A nanobody against an ArsR family regulator

Carboxylates and hydrocarbon lie side by side at this site on an ArsR family transcriptional regulator from Eremococcus coleocola. A binder must cover the nonpolar side chains of neighboring helices and a loop without stranding the acidic groups among them, which are costly to take out of water.

Target sequence: MQHEHELVQIFKLLGHPIRLTIVKLLSDADHMTVGAIVDAVELPQPTVSQQLAKLKAGNIVDAERAGTNVKYSLSNPIVKQIVKDIK

Starting nanobody: QVQLVESGGGLVQAGGSLRLSCAASGYTDSINFMGWYRQAPGKERELVAGISRRFDLTYYADSVKGRFTISRDNAKNTVYLQMNSLKPEDTAVYYCAAFAGRPPRPLYWGQGTQVTVSS

Predicted complex (target, then binder):
């Protein structure tokens, strides 16, 4: 039942067009800065940052400091497999 | 370099509908994003709905999901906001916004159109 609860939370988080698109972008790259994600999706940065925060709180992405920038990467192994399968 | 003109605002009863239009002119080929913000008296301006050229990606604020629909007519460089099931809390000045070109991309703003929803 713990596995099913995690899957439900993952589907709730990925059931959002912006979050799904961000996750797909991160599956194609090792990591991306917030600025690179904003440039790719062409939405206002506060909107993108809010969605990234939701993905991080749900343990789908990690944020890592690289100098003065924060880089996001896809960290959840279940999500990595889902995105790989839905190409 | 980009001008935005809103239309379609007005007074409507709760439960009713309005359709807002925003026509872009000028250097419209480089527009990457168009959207609708709203500002009620004493509140901050908030993004209500937006459409990105990339991935045909749409955004809706939680407060309007299922009630508002954004659409774009690329031939006319126009975006529409269909607002259904209107509530008194939707009362605000609605602003069309766009950004274009390369980063940094400042928002271009329209003059705003008043939407008033009476109970």
């Amino acid at each position: 039942m713990q596995h099913e609860h995690e899957l439900v939370q993952i589907f709730k988080l990925l059931g959002h067009p912006i979050r799904l698109t961000i996750v797909k972008l991160l599956s194609d790259a090792d990591h991306m800065t917030v600025g690179a994600i904003v440039d790719a999706v062409e939405l206002p940065q506060p909107t993108v940052s809010q969605q990234l925060a939701k993905l991080k709180a749900g343990n789908i992405v990690d944020a890592e400091r690289a100098g003065t920038n924060v880089k996001y990467s896809l960290s959840n192994p279940i999500v990595k497999q889902i995105v790989k399968d839905i190409k | 370099q980009v001008q935005l003109v809103e239309s379609g605002g007005g007074l409507v009863q709760a439960g009713g509908s309005l359709r807002l239009s925003c026509a872009a002119s000028g250097y419209t080929d480089s527009i990457n994003f168009m959207g609708w913000y709203r500002q009620a008296p004493g509140k901050e301006r908030e993004l209500v709905a937006g459409i990105s050229r990339r991935f045909d990606l749409t955004y809706y604020a939680d407060s309007v999901k299922g009630r508002f629909t954004i659409s774009r007519d690329n031939a006319k460089n126009t975006v529409y906001l269909q607002m259904n099931s209107l509530k008194p809390e939707d009362t605000a000045v609605y602003y069309c916004a766009a950004f274009a070109g390369r980063p940094p991309r400042p928002l271009y703003w329209g003059q705003g159109t008043q939407v008033t929803v009476s109970s």

Numbering is sequential along each chain, with no antibody scheme. All structures and binding effects were computed rather than measured.

At the start, the nanobody's F33 and F99 lay against the target's L43 and P44, its N32, R54 and R105 gathered around the target's acidic E42, and its CDR2 reached across to P17, I18 and T21. Each round altered the parent, the best design so far. Below, substituted residues are the binder's, and the partners they touch are the target's.

Round 1 made P104->S at a CDR3 proline with no steady target contact. This rendered the binder less sticky in the prediction, and it could not be placed reliably. Contacts do not explain the loss; the proline may have stiffened the loop.

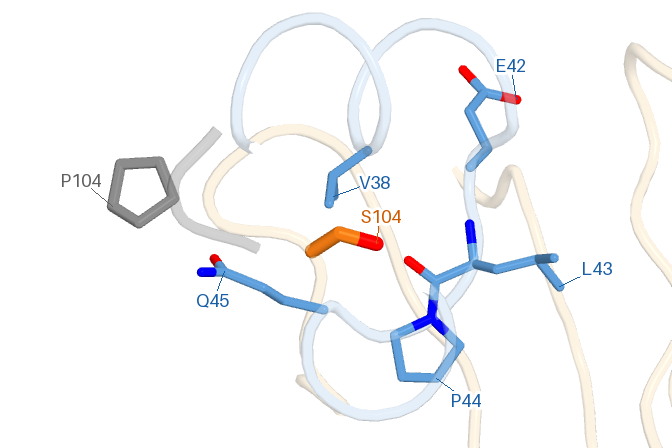
P104->S on the parent's pose near target E42, L43 and P44, with the old side chain gray, the new one orange and target residues blue. Throughout, dashed lines are the polar contacts of just the one model drawn; a bond that most other predictions lack is treated as absent in the text.

Round 2 made N32->R + R53->L. N32 in CDR1 had hydrogen-bonded to E42, which R53 in CDR2 only grazed. With the pair, the binder was expected to bind more tightly, and it became the parent. R32 formed a salt bridge with E42, while L53 made no steady contact. The binder's F55 shifted from T21 toward E42, its Y59 gained a hydrogen bond to Q50, and its L57 left V41. Charge pairing is a plausible reason for the gain, though neither substitution was tested alone.

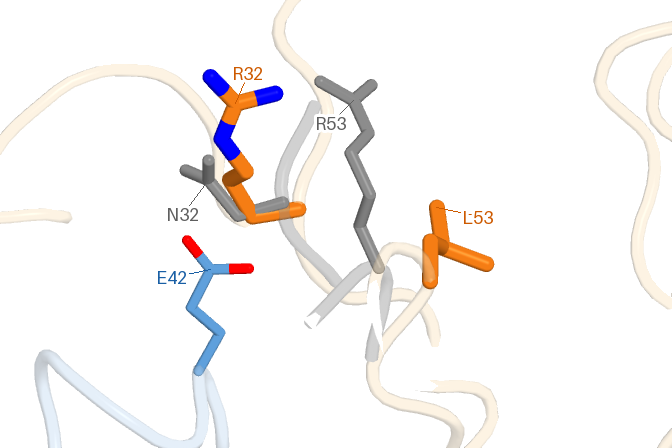
N32->R + R53->L beside target E42.

Round 3 made R32->K at that salt bridge. It was predicted to make the nanobody bind worse. K32 still touched E42, but the bridge disappeared, as did the bond from the binder's Y59 to Q50. Positive charge alone was apparently insufficient: arginine's longer reach and flat guanidinium probably suited this carboxylate better.

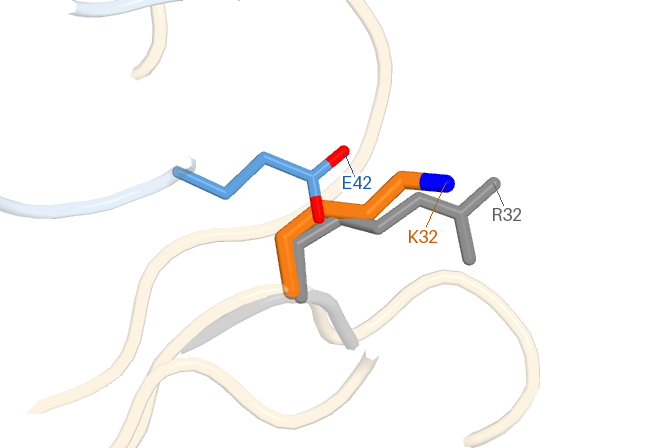
R32->K beside target E42.

Round 4 made L57->M + F99->L. L57 in CDR2 had rested on P17 and T21, and F99 in CDR3 on E42, L43 and P44. Against the parent, the variant lost heavily on predicted affinity. The pose shifted, with M57 meeting H16, P17 and I18, L99 losing E42, and the binder's S52 losing its bond to the V41 backbone. Both replacements were hydrophobic, so shape presumably mattered too.

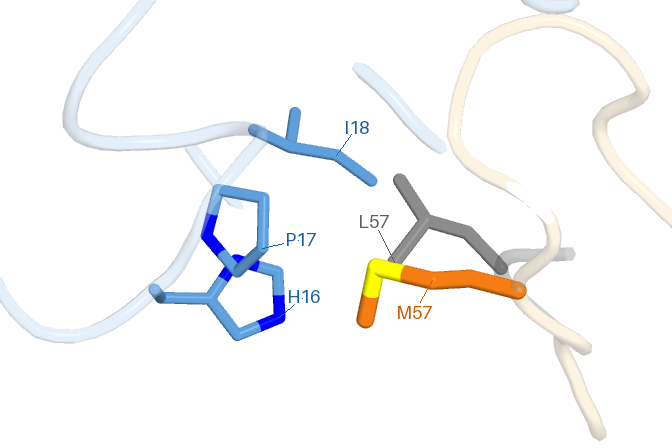
L57->M near target H16, P17 and I18, with the old binder laid onto the new pose.

Round 5 made R32->Y + R105->E, replacing CDR1 and CDR3 arginines that both formed salt bridges with E42. The modelled binder became far less sticky and had no dependable pose. Removing those positive charges and bringing an acid near E42 probably turned attraction into repulsion.

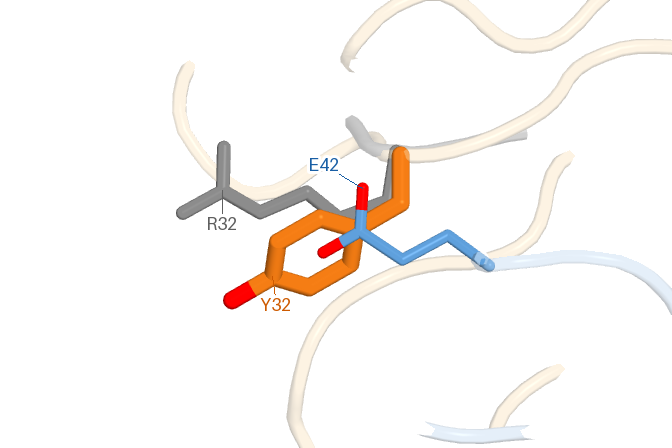
R32->Y on the parent's pose beside target E42.

Round 6 made R32->A + F55->R + L57->G. R32 had paired with E42, F55 in CDR2 had covered V41 and E42, and L57 had touched P17 and T21. The binder was expected to bind far less tightly, and its placement was uncertain. Alanine and glycine offer little to fill the vacated space, and an arginine at 55 apparently could not compensate.

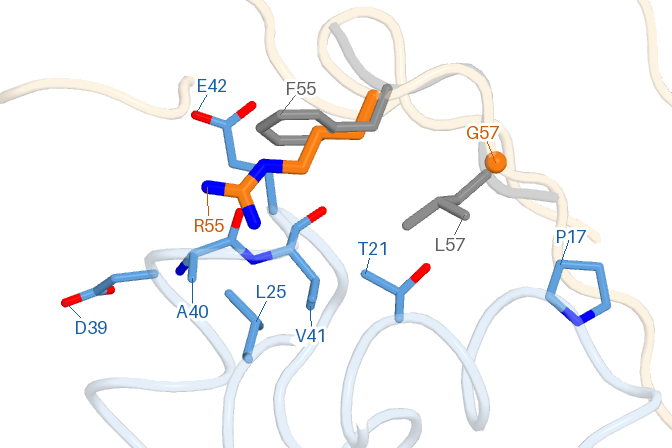
F55->R + L57->G on the parent's pose near target P17, T21, V41 and E42.

Round 7 made I51->V + S52->E + Y59->L in CDR2. I51 had no steady contact, S52 bonded to the V41 backbone and touched L43, and Y59 met I18, T47 and Q50. Together they made predicted binding far worse, leaving no convincing pose. Glutamate cannot donate serine's hydrogen bond and brings like charge toward E42, while leucine lacks tyrosine's reach; either could have hurt.

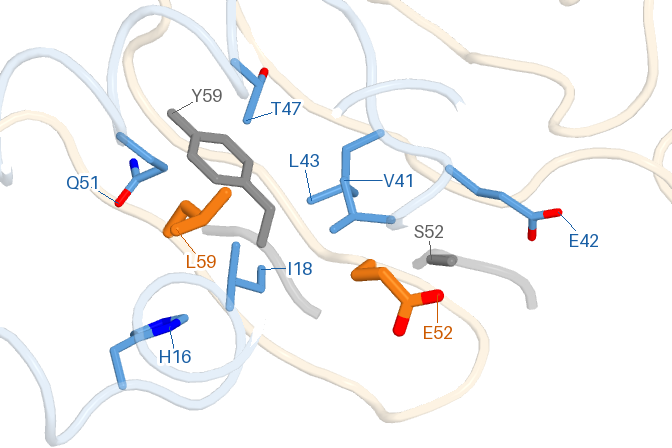
Y59->L + S52->E near target I18, V41, E42, L43 and T47.

Round 8 made R32->K + F55->Y, at the E42 salt bridge and the ring covering V41 and E42. The variant lost to the parent on computed affinity. K32 again touched E42 without bridging, and Y55 held no steady contact. Lysine alone had already been unfavorable, so the tyrosine's share is unclear.

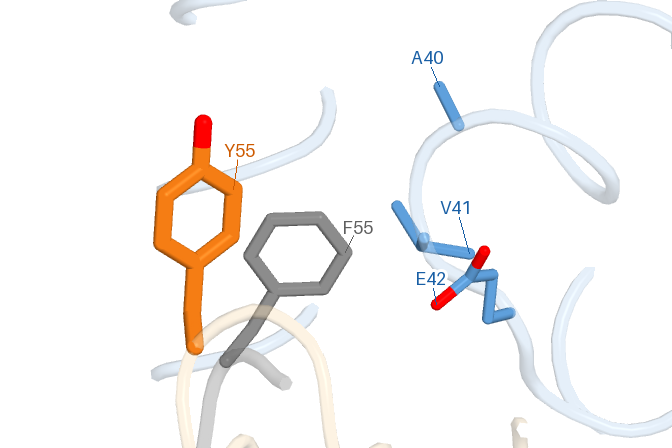
F55->Y near target A40, V41 and E42.

Round 9 made S52->R + L57->S, changing the serine at the V41 backbone and the leucine on P17 and T21. This rendered the binder far less sticky in the model, with no trustworthy placement. Arginine probably crowded a close backbone approach, and serine would cover little of the nonpolar patch.

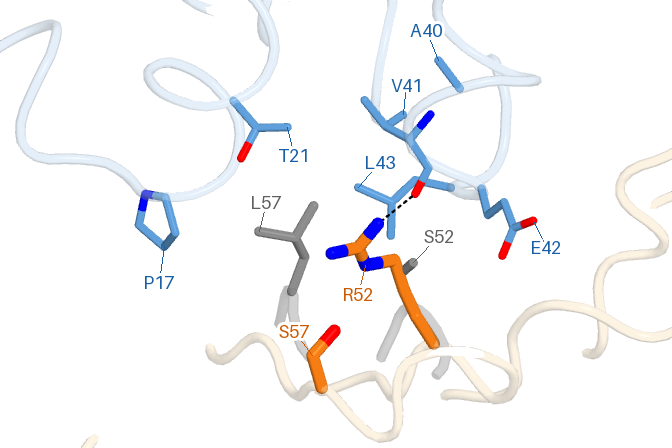
S52->R + L57->S near target P17, T21, V41 and L43.

Round 10 made F55->V, where the ring had lain against V41 and E42. With valine, the binder was expected to bind more tightly, and this became the parent. V55 kept the V41 contact and the binder's L57 regained it, although Y59 lost Q50 and P103 drew away from D39. The compact side chain may have let CDR2 settle more closely around V41.

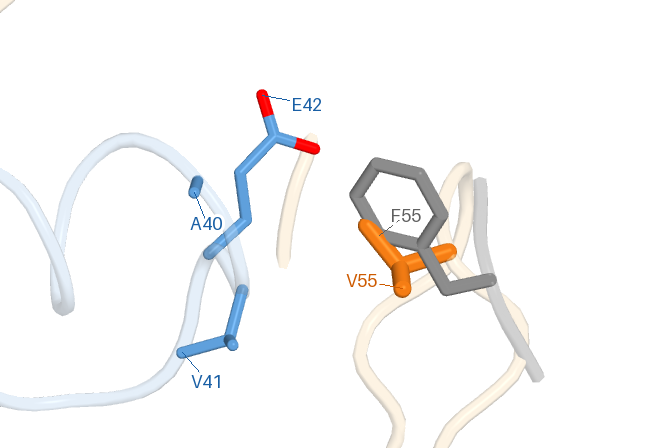
F55->V near target A40, V41 and E42.

Round 11 made D29->S + R102->G + P104->S, at CDR1 and CDR3 positions without steady target contacts. The set was predicted to make binding far worse, and the pose was unresolved. Direct contacts offer no explanation, but losing proline while gaining glycine could have loosened CDR3, consistent with round 1.

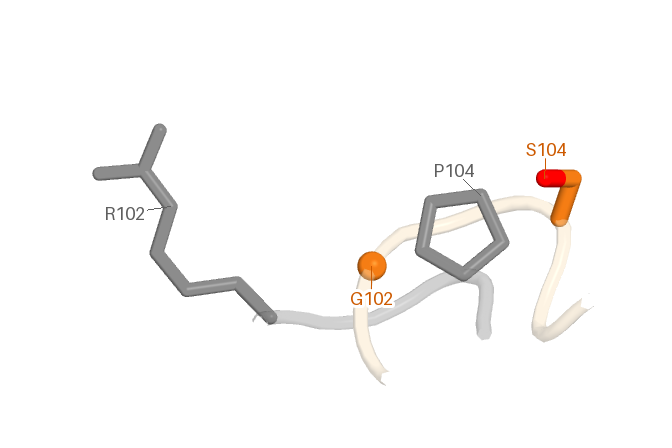
P104->S + R102->G, with no target residue close enough to draw.

Round 12 made R32->N + S52->T + L53->I. R32 had bridged to E42, S52 had bonded to the V41 and E42 backbone, and L53 had no steady partner. The variant fell far behind the parent on predicted affinity and could not be positioned with confidence. Asparagine gave up the charge, and threonine's extra methyl may have obstructed the backbone approach.

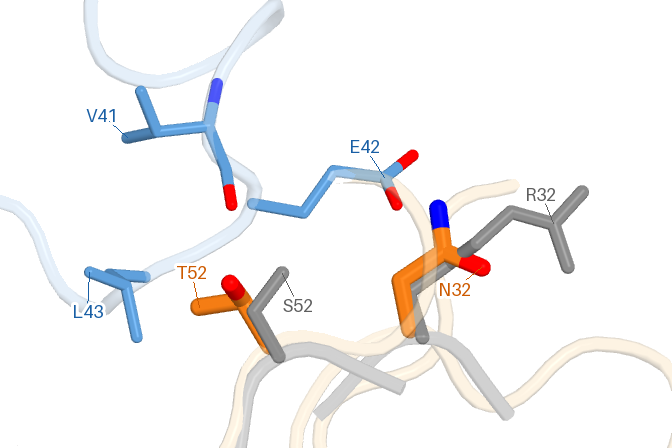
S52->T + R32->N on the parent's pose near target V41, E42 and L43.

Round 13 made R32->T + V55->I + P103->R. R32 had paired with E42, V55 had touched V41, and P103 in CDR3 had brushed D39. The modelled binder came out far less sticky. T32 touched E42 without a salt bridge, I55 stayed on V41, and R103 found no steady partner. The binder's S52 lost its backbone hydrogen bonds, suggesting that the polar anchoring had come undone despite the retained nonpolar contact.

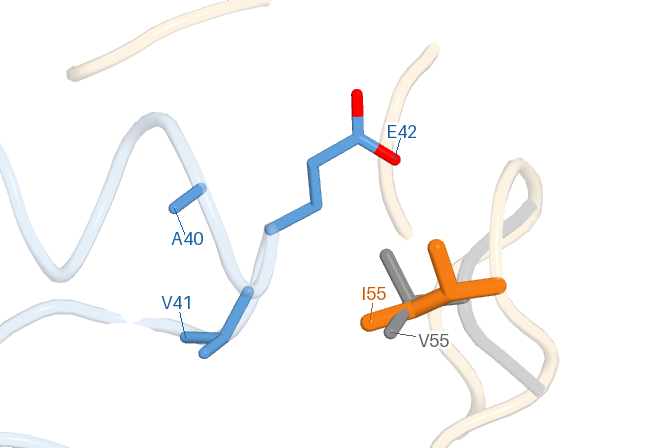
V55->I near target A40, V41 and E42.

Round 14 made R54->L + L57->I + F99->W. R54 in CDR2 had skimmed E42, L57 had spanned P17, T21 and V41, and F99 had covered E42, L43 and P44. Binding was expected to be far weaker, and no pose was credible. Earlier branching at 57, extra bulk at 99 or the lost charge could each have contributed.

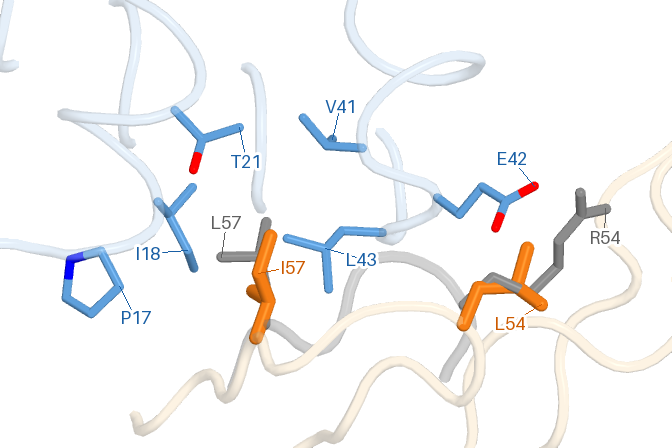
L57->I + R54->L on the parent's pose near target P17, T21, V41 and E42.

Round 15 made D56->G + T58->Y + G101->R. D56 in CDR2 and G101 in CDR3 had no steady contacts, and T58 only grazed I18. The set was predicted to make the nanobody bind better, and it became the parent. Y58 still only grazed I18, and G56 and R101 had no steady partners, so contacts do not explain the gain. A more positive charge facing an acidic site, or altered loop shape, might.

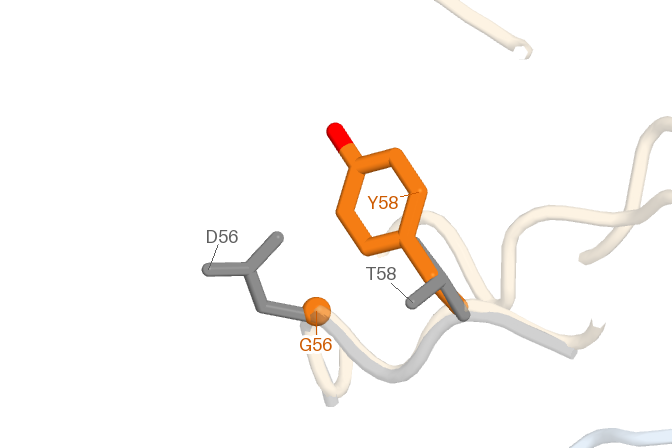
T58->Y + D56->G, with no target residue close enough to draw.

Round 16 made S52->Y + R105->Y. S52 had held the V41 and E42 backbone, and R105, in this parent, formed a salt bridge with D39. The variant lost heavily on computed affinity, with its docking in doubt. A ring was probably too large for serine's place, and tyrosine could not replace the charge at 105.

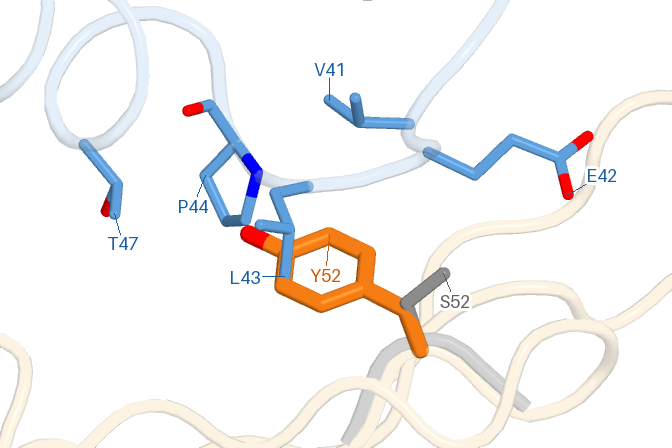
S52->Y on the parent's pose near target V41, E42, L43 and P44.

Round 17 made R32->K + R54->L + L57->Q. Both arginines now bridged to E42, while L57 lay on P17, T21 and V41. The changes rendered the binder far less sticky in the prediction, without a settled pose. They probably weakened the charge pairing while putting a polar amide on a largely nonpolar patch.

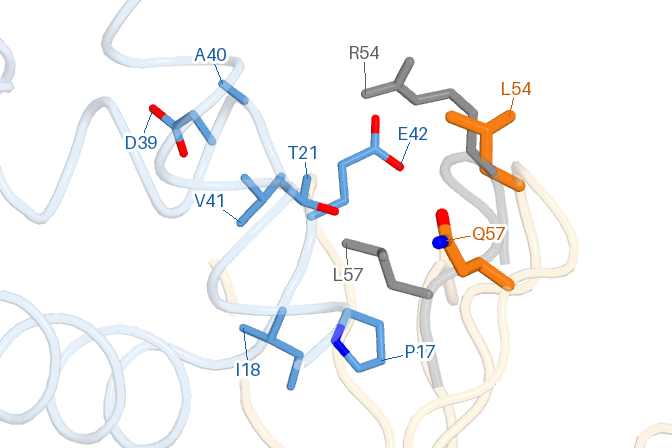
L57->Q + R54->L near target P17, T21, V41 and E42.

Round 18 made R32->D + V55->I + Y58->T, where the old residues had bridged to E42, touched V41 and grazed I18, respectively. The binder was expected to bind far less tightly, and its position was uncertain. Repulsion between D32 and the target's E42 is the simplest explanation, though it was not isolated.

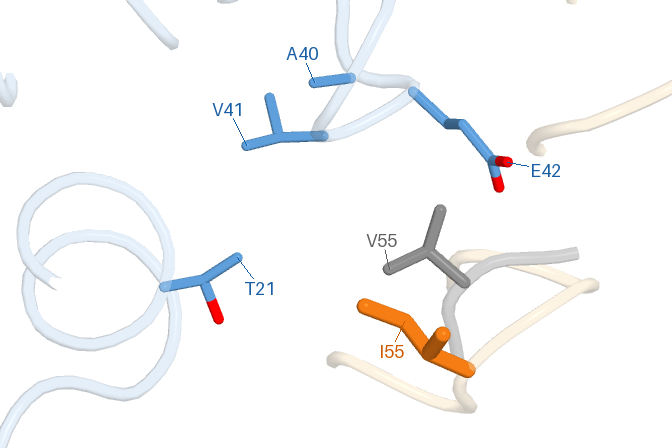
V55->I near target T21, A40, V41 and E42.

Round 19 made R54->P + L57->Q + R105->G. The arginines had paired with E42 and D39, and L57 had covered P17, T21 and V41. Predicted binding became far worse, with no reliable pose. Neither proline nor glycine can form a salt bridge, and proline may also have distorted CDR2.

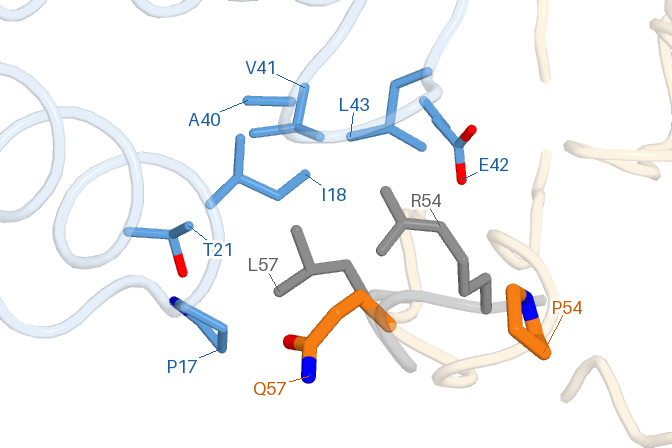
L57->Q + R54->P on the parent's pose near target P17, T21, V41 and E42.

The best design was the parent from round 15, carrying N32->R + R53->L + F55->V + D56->G + T58->Y + G101->R. It was predicted to bind far better than the start, with a confidently modelled interface.

Final nanobody: QVQLVESGGGLVQAGGSLRLSCAASGYTDSIRFMGWYRQAPGKERELVAGISLRVGLYYYADSVKGRFTISRDNAKNTVYLQMNSLKPEDTAVYYCAAFARRPPRPLYWGQGTQVTVSS

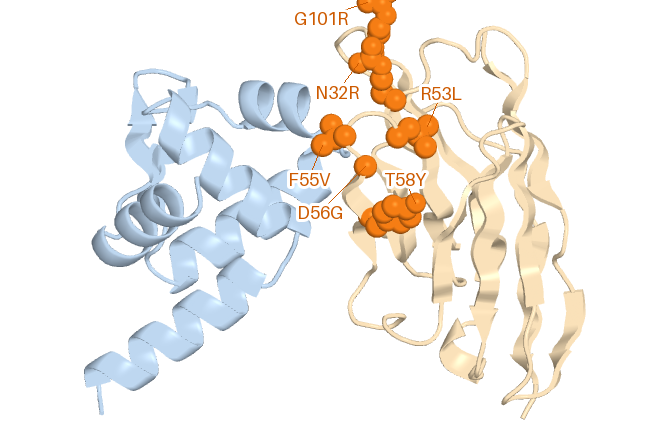
The final complex, with the target pale blue, the binder pale orange and side chains that differ from the start as orange spheres.

For this target, the predictions favor positive charge at the acids and closely fitted nonpolar groups beside them. The binder's R32 and R54 paired with the target's E42, and R105 with D39; at 32, lysine was no substitute for arginine. A small hydrogen-bond donor, S52, met the V41 and E42 backbone. Compact V55 was preferred to phenylalanine against V41, L57 covered P17, T21 and V41, Y59 lay on I18 and T47, and the rings of F33 and F99 covered L43 and P44.

The predictions argue against acids near E42, anything larger than serine at 52, changes to the leucine at 57 or the phenylalanine at 99, and loss of P104 despite its lack of contacts. Only the preferences at 32, 55 and 104 rest on single substitutions; the others are inferred from contacts and combined changes.